# Mutating a minibinder against the 3-isopropylmalate dehydratase small subunit

The target was the small subunit of 3-isopropylmalate dehydratase, an enzyme of leucine biosynthesis. Its site spanned short helices and loops, with a lysine-rich stretch, several aromatic side chains and an acidic loop.

Target sequence: MEKFTTLTGIAAPLAMENVDTDMIIPKQFLKTIKRTGLGAGLFYEHRFDEQGEEIADFVLNRALYNGAKILVTGGNFGCGSSREHAPWALLDFGIRCIIAPSFADIFHNNCFKNGILPVTLPREDVDRLMEGAERGANTTLTVDLEAQTITGASSDGGDGGSISFHIDPFNKQCLLEGHDDIALTLKREDKIAGFEAGQKQDQPWQWTGQTQEGGT

The starting minibinder had 91 residues and faced the site with two helices and the loop between them.

Starting sequence: GPLTPEERERYEKMERHLKFFKKIHRFFSEVFREEGEEFSDEDLEDIIEFLEKPVRFMKEKFGDLGDEELEEEIRKMEELIRAMKRELEGR

Here is the predicted structure of the unmutated complex.
């Protein structure tokens, strides 16, 4: 898993509440465990109409946000079914960080397992970042995981400073080090002493099994 | 000769859709090759229906441009759709 330390990139403002996993990735893409290429399905039904034409006003279709690495979005992001296809699609599309007032619990945990930083901020801070991203010239944010700060590239995006965020120290360390085995560490705490740290590259399905070992 | 602004806009729009169309084809071509026998009939039907929409769109909106790359990519997607349909019929 790629290490997350400092991310500077275009922030796309997705002003939507309760974005569920069906919105993030359509069911046709859920038929497989394939991770690569899933970004083609990201928000497909919001990006294209029933005739197949791009919906021009959808944020990810706008040239201003081409190559966005950060989403700034509404509360309860990632609700609904919480299969890892949603974070896989986001990552494959190029999104490494999501900023929202809240996340669905299972989606939140799946982000850490897949190297996506979910940042929970008070709504007023999310609204400020959203407004800055909407202005166009101020779309670039810098997210520093080690310092736990978000700063804008534009004076309009900031009150002259940074926004601090909280992250659980265990999840922070796993993102900084790029551990594919955060799920393996959790499984070891719960039941399995024989798990080996060197297996991340050979057994990708272990990351999709973050439900309980007997649970579906 | 040089493209008119209207012609340039049409080609730019076609190229954006074509870039996405190629990603969809690559993804489902690889998935079908690797896992196609494991899909239920319903899953294959869902995927076929999903893929037919962009084919129809590209033909309708850009087919008269005569772009060779577009025509080749449409042909490739249609071949994938036909292969999926043959898999269903062989069950």
């Amino acid at each position: 898993m790629e290490k997350f330390t400092t991310l500077t990139g275009i922030a796309a403002p997705l002003a939507m509440e309760n974005v569920d996993t069906d919105m993030i990735i359509p069911k046709q893409f859920l038929k497989t465990i394939k991770r690569t290429g899933l970004g083609a399905g990201l928000f497909y039904e919001h990006r294209f109409d029933e005739q197949g034409e791009e919906i021009a006003d959808f944020v990810l279709n706008r040239a201003l946000y081409n190559g966005a690495k950060i989403l700034v979005t509404g509360g309860n992001f990632g609700c609904g079914s919480s299969r890892e296809h949603a974070p896989w699609a986001l990552l494959d599309f190029g999104i490494r960080c999501i900023i929202a007032p809240s996340f669905a619990d299972i989606f939140h945990n799946n982000c850490f397992k897949n190297g996506i930083l979910p940042v929970t901020l008070p709504r007023e801070d999310v609204d400020r970042l959203m407004e800055g991203a909407e202005r166009g010239a101020n779309t670039t944010l810098t997210v520093d995981l080690e310092a736990q700060t978000i700063t804008g590239a534009s004076s309009d995006g900031g009150d002259g400073g940074s926004i601090s965020f909280h992250i659980d120290p265990f999840n922070k360390q796993c993102l900084l080090e790029g551990h594919d085995d955060i799920a393996l560490t959790l499984k070891r705490e719960d039941k399995i002493a024989g798990f080996e740290a060197g297996q991340k590259q050979d057994q990708p399905w272990q990351w999709t099994g973050q439900t309980q070992e007997g649970g579906t | 000769g040089p493209l008119t602004p209207e012609e340039r806009e049409r080609y730019e729009k076609m190229e954006r859709h074509l870039k996405f169309f190629k990603k969809i084809h690559r993804f489902f071509s690889e998935v079908f090759r690797e896992e196609g026998e494991e899909f239920s009939d319903e899953d294959l039907e869902d995927i076929i229906e999903f893929l037919e929409k962009p084919v129809r769109f590209m033909k309708e909106k850009f087919g008269d441009l005569g772009d060779e790359e577009l025509e080749e990519e449409i042909r490739k997607m249609e071949e994938l759709i036909r292969a999926m349909k043959r898999e269903l019929e062989g069950r």

All structures and outcomes here came from computation, not from an assay. Each variant was made from the best design so far, called the current lead, and compared with it.

## 1. E30D

In the binder's first helix, E30 lay against target K34 and formed a salt bridge with it. Applied to the starting design, E30D yielded a tighter predicted binder, which became the current lead. D30 kept both interactions, so the contacts did not explain the gain, though a shorter, less flexible acid may cost less to hold in place.

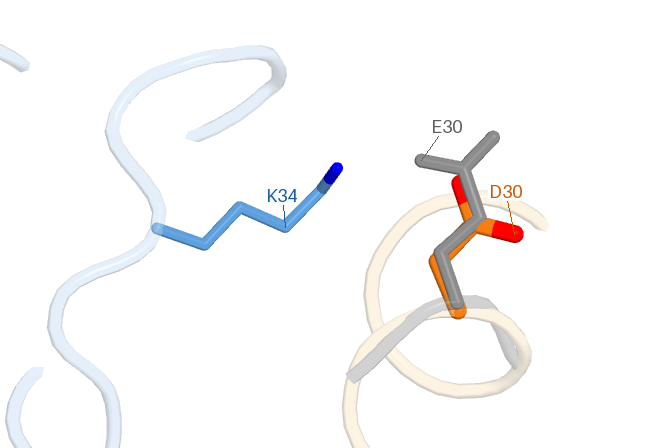
E30D beside target K34, with the old side chain in gray, the new one in orange and the target in blue. Dashes in these pictures mark polar contacts in a single prediction; some don't hold up in repeat predictions, and the text doesn't count them.

## 2. E35L

Further along that helix, E35 touched target T32 and hydrogen-bonded to it. Swapped into the current lead, E35L severely impaired predicted binding and was dropped. The binder could no longer be placed reliably on the target. Leucine's side chain cannot hydrogen-bond, so losing the link to T32 was a plausible cause.

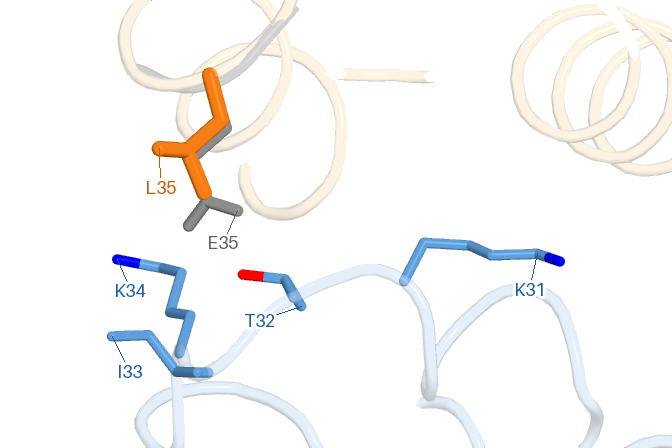
E35L with target K31, T32, I33 and K34.

## 3. H17W and K23E

In the first helix, binder H17 rested on target E54 and hydrogen-bonded to its backbone, while binder K23 only grazed target A40. The computed verdict on H17W with K23E was much worse binding, and neither was kept. No dependable arrangement emerged. Tryptophan may have been too bulky to reproduce the backbone bond, but the charge reversal could also have contributed.

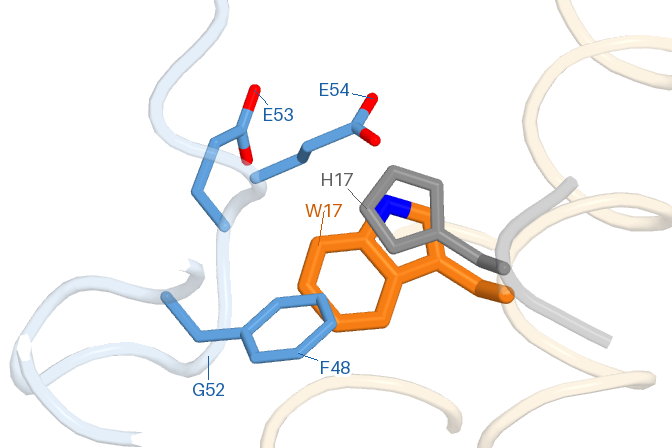
H17W with target F48, G52, E53 and E54.

## 4. F57L

From the binder's second helix, F57 covered Q51, G52 and E53 in the target's acidic loop. The F57L substitution sharply reduced predicted affinity, so F57 stayed. The variant's placement was uncertain. A flat ring can lie along the exposed backbone around a glycine, a fit that branched leucine probably could not match.

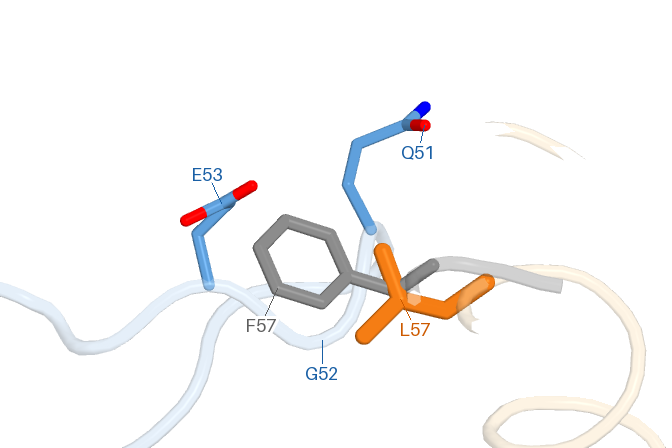
F57L with target Q51, G52 and E53.

## 5. D46Y

Binder D46, also in the second helix, formed salt bridges with target K27 and K31. D46Y produced a far looser binder in the prediction and was discarded. There was no trustworthy complex to inspect, but a bulky neutral ring presumably suited the two lysines less well than a small acid.

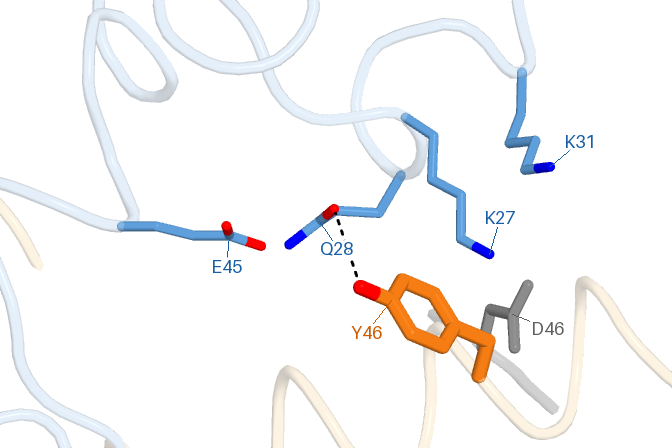
D46Y with target K27, Q28, K31 and E45.

## 6. R16G and F20I

In the first helix, binder R16 made a salt bridge with target E54, and binder F20 leaned on target R47 and F48. Introduced together, R16G and F20I impaired modelled binding, leaving the current lead in place.

G16 had no stable contact, I20 touched target A40 and F48, and binder H17 lost its bond to the target E54 backbone. The missing polar links and glycine's tendency to loosen helices could explain the decline, though the two mutations were not tested separately.

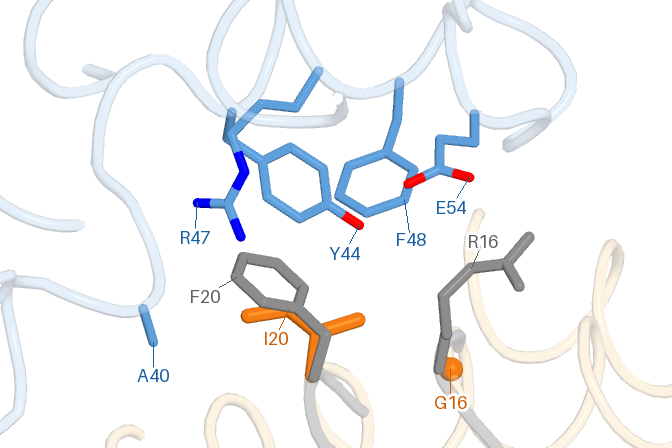
F20I and R16G with target A40, Y44, R47, F48 and E54.

## 7. F57N

F57N put a small amide in place of the binder ring that lay across target Q51, G52 and E53. Predicted binding worsened greatly, and the mutation was rejected. As with leucine, no reliable complex was found. With both a polar and an aliphatic replacement faring badly, the broad aromatic face seemed to be what mattered.

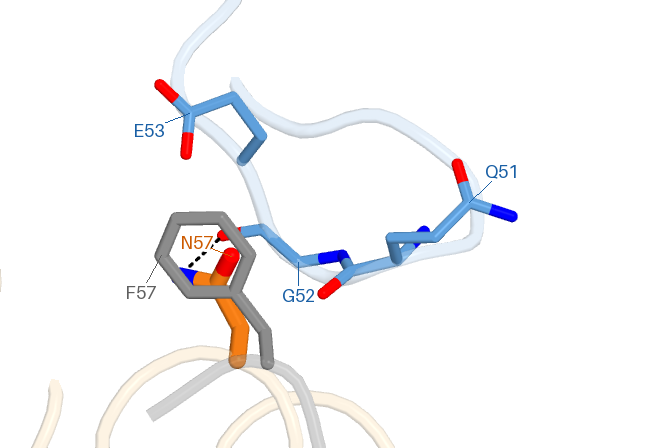
F57N with target Q51, G52 and E53.

## 8. P54K

Binder P54, in the second helix, made only glancing contact with target Y44. The P54K substitution greatly reduced computed affinity and was not carried forward.

The new lysine hydrogen-bonded to Y44, and binder E34 gained a salt bridge with target K34. However, binder H17 lost its bond to the target E54 backbone, and binder I24 lost contact with target A40 and Y44. Proline may have shaped the helix in a way that supported those interactions.

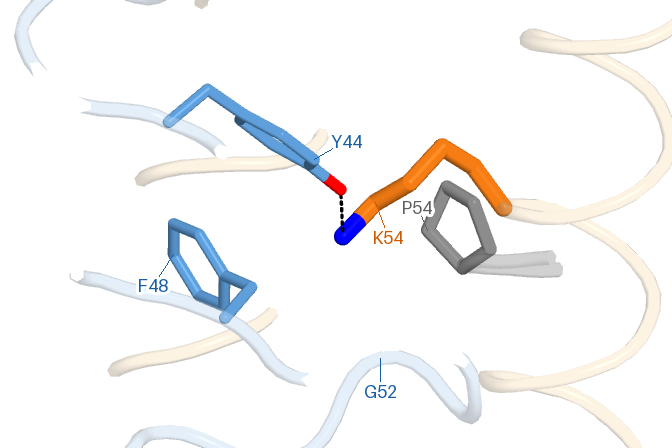
P54K with target Y44, F48 and G52.

## 9. E35K

E35K reversed the charge of the binder glutamate that touched and hydrogen-bonded to target T32. It yielded a much looser predicted binder, so E35 remained. The new contacts could not be assigned reliably. Together with E35L, this suggested a need for a hydrogen-bond acceptor here, perhaps ideally an acid given the nearby target lysines.

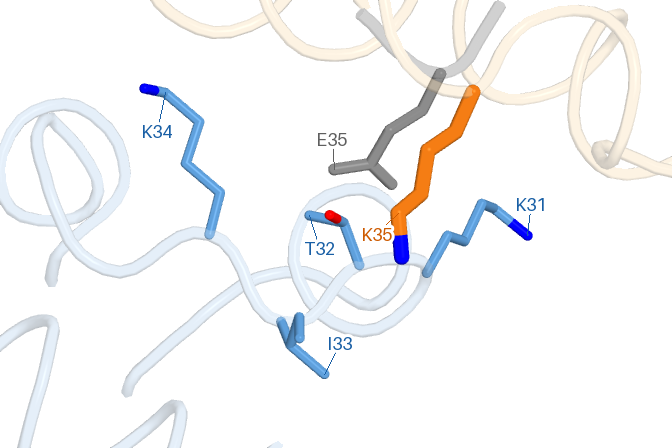
E35K with target K31, T32, I33 and K34.

## 10. F20Q and I24V

Binder F20 sat against target R47 and F48, while I24, one helical turn away, touched target F29, A40 and Y44. Swapped in together, F20Q and I24V boosted predicted binding, and both entered the current lead.

Q20 kept the F48 contact and added hydrogen bonds to target R47 and the A40 backbone, whereas V24 merely brushed A40. Glutamine probably satisfied polar groups that phenylalanine could not, but the gain could be credited only to the pair.

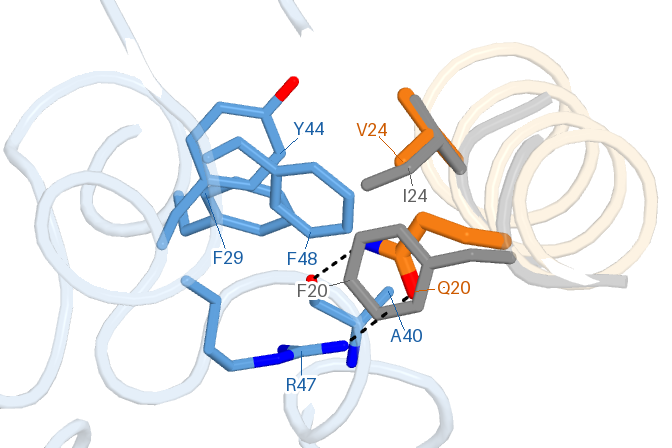
F20Q and I24V with target F29, A40, Y44, R47 and F48.

## 11. I47H

In the binder's second helix, I47 rested against target K31. The computed verdict on I47H was improved binding, making this variant the current lead. H47 exchanged that contact for a hydrogen bond to the backbone of target Q28. A directional polar bond apparently suited this spot better than nonpolar contact with a flexible lysine.

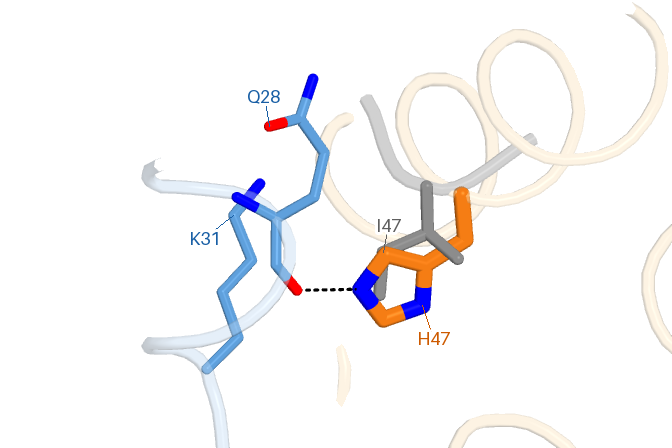
I47H with target Q28 and K31.

## 12. H17E

Binder H17 still touched target E54 and bonded to its backbone. The H17E substitution reduced predicted affinity steeply and was set aside. The binder's position was too uncertain to define new contacts. Glutamate likely failed to replace the histidine's hydrogen bond and may have been repelled by the acidic loop.

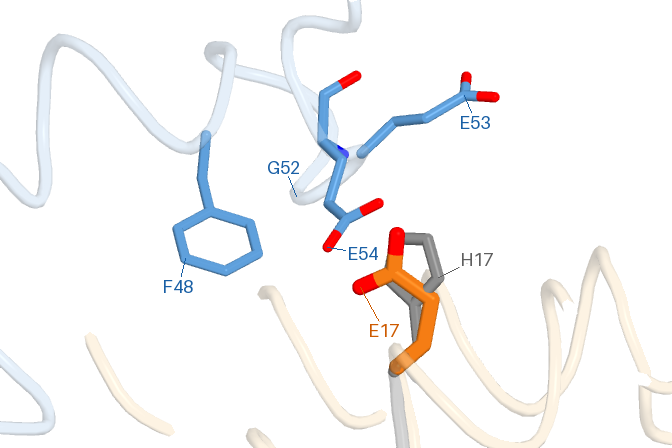
H17E, with the variant laid onto the earlier design's pose, beside target F48, G52, E53 and E54.

## 13. F39D

In the loop between the binder's helices, F39 lay against target K31. F39D gave a looser predicted binder, so F39 was retained. D39 found no lasting partner, and binder K53 lost contact with target E50, Q51 and G52. The ring probably covered the lysine's hydrocarbon stem, while the short acid may have been unable to reach its charged tip.

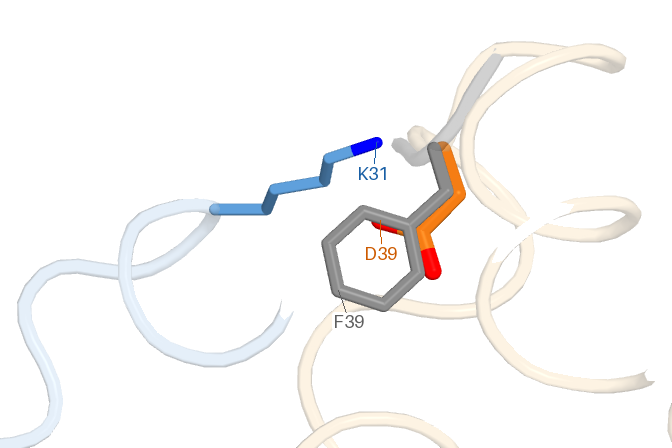
F39D with target K31.

## 14. H17F

H17F placed a nonpolar ring where the binder's histidine bonded to the target E54 backbone. The change severely impaired modelled binding, and the current lead stood.

F17 touched target F48, E53 and E54 but made no hydrogen bond. The binder shifted, separating its K13 from target E53 and its K53 from target E50 and Q51. All three replacements of H17 were consistent with its backbone bond helping to position the binder.

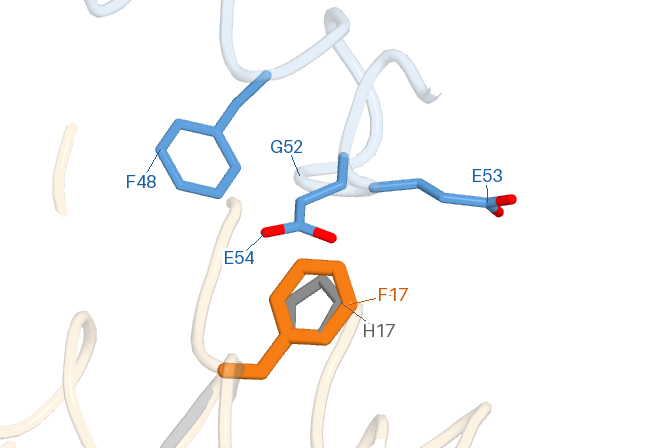
H17F with target F48, G52, E53 and E54.

## 15. R26E

R26, in the binder's first helix, had no persistent contact with the target. Predicted binding held about steady with R26E, and the mutation was not adopted. E26 also lacked a stable target partner, which probably explained why reversing the charge mattered so little.

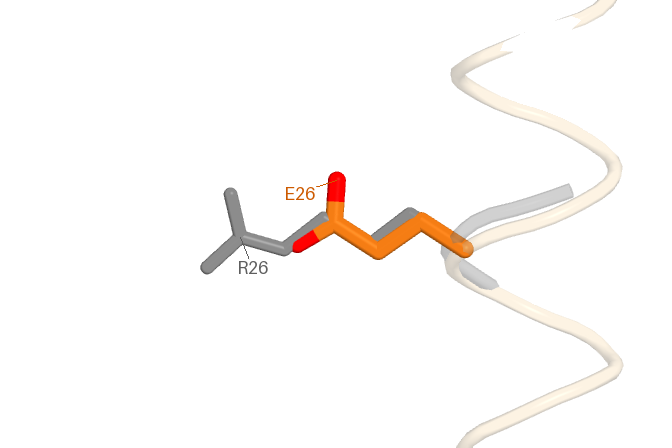
R26E, with no target residue close enough to be drawn.

## 16. F50M

Binder F50, in the second helix, nestled against target Q28, F29 and Y44. The F50M substitution reduced expected affinity and was not kept. M50 reached the same three residues, so the contacts alone did not explain the loss. A rigid ring may have fitted this aromatic patch better than a flexible chain.

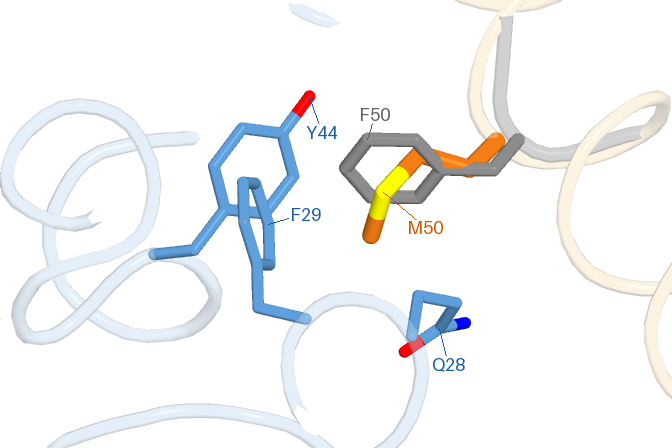
F50M with target Q28, F29 and Y44.

## The final design and what the target favored

The best design was variant 11, carrying F20Q, I24V, E30D and I47H. Its predicted binding was far better than that of the starting design, and its interface was modelled with confidence.

Final sequence: GPLTPEERERYEKMERHLKQFKKVHRFFSDVFREEGEEFSDEDLEDHIEFLEKPVRFMKEKFGDLGDEELEEEIRKMEELIRAMKRELEGR

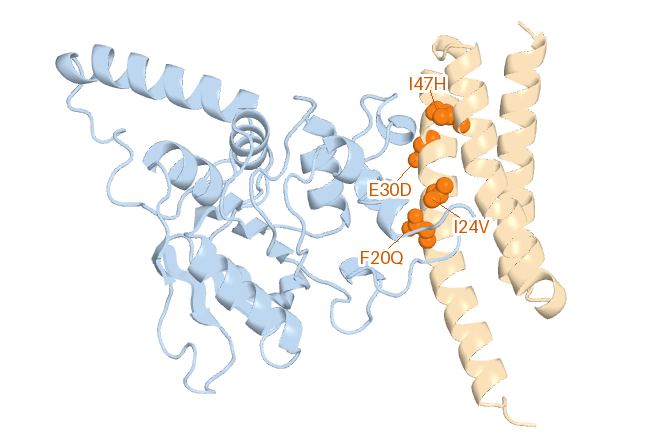
The whole final complex, with the target in pale blue, the binder in pale orange and the side chains that differ from the start as orange spheres.

At the target's acidic loop, the predictions favored a backbone-bonding histidine at binder position 17 and an aromatic ring at 57. Binder K13 and R16 supplied salt bridges there, and K53 added packing.

Around the target's aromatic residues, they favored phenylalanine at binder position 50, hydrogen-bonding glutamine at 20 together with valine at 24, and histidine at 47 to reach the target Q28 backbone. Binder F27, F28 and V31 provided further nonpolar contact but were never varied.

Along the lysine-rich stretch, they favored aspartate at binder position 30, glutamate at 35 and phenylalanine at 39, with the untested D43 pairing with target K31. Binder D46 was strongly preferred to tyrosine, although its salt bridges were not among the final contacts.

The changes to avoid, according to the predictions, were replacing binder H17 or P54, removing the acids at 35 and 46, and giving up the rings at 39, 50 and 57. New contacts did not pay off in variants that lost the H17 backbone bond.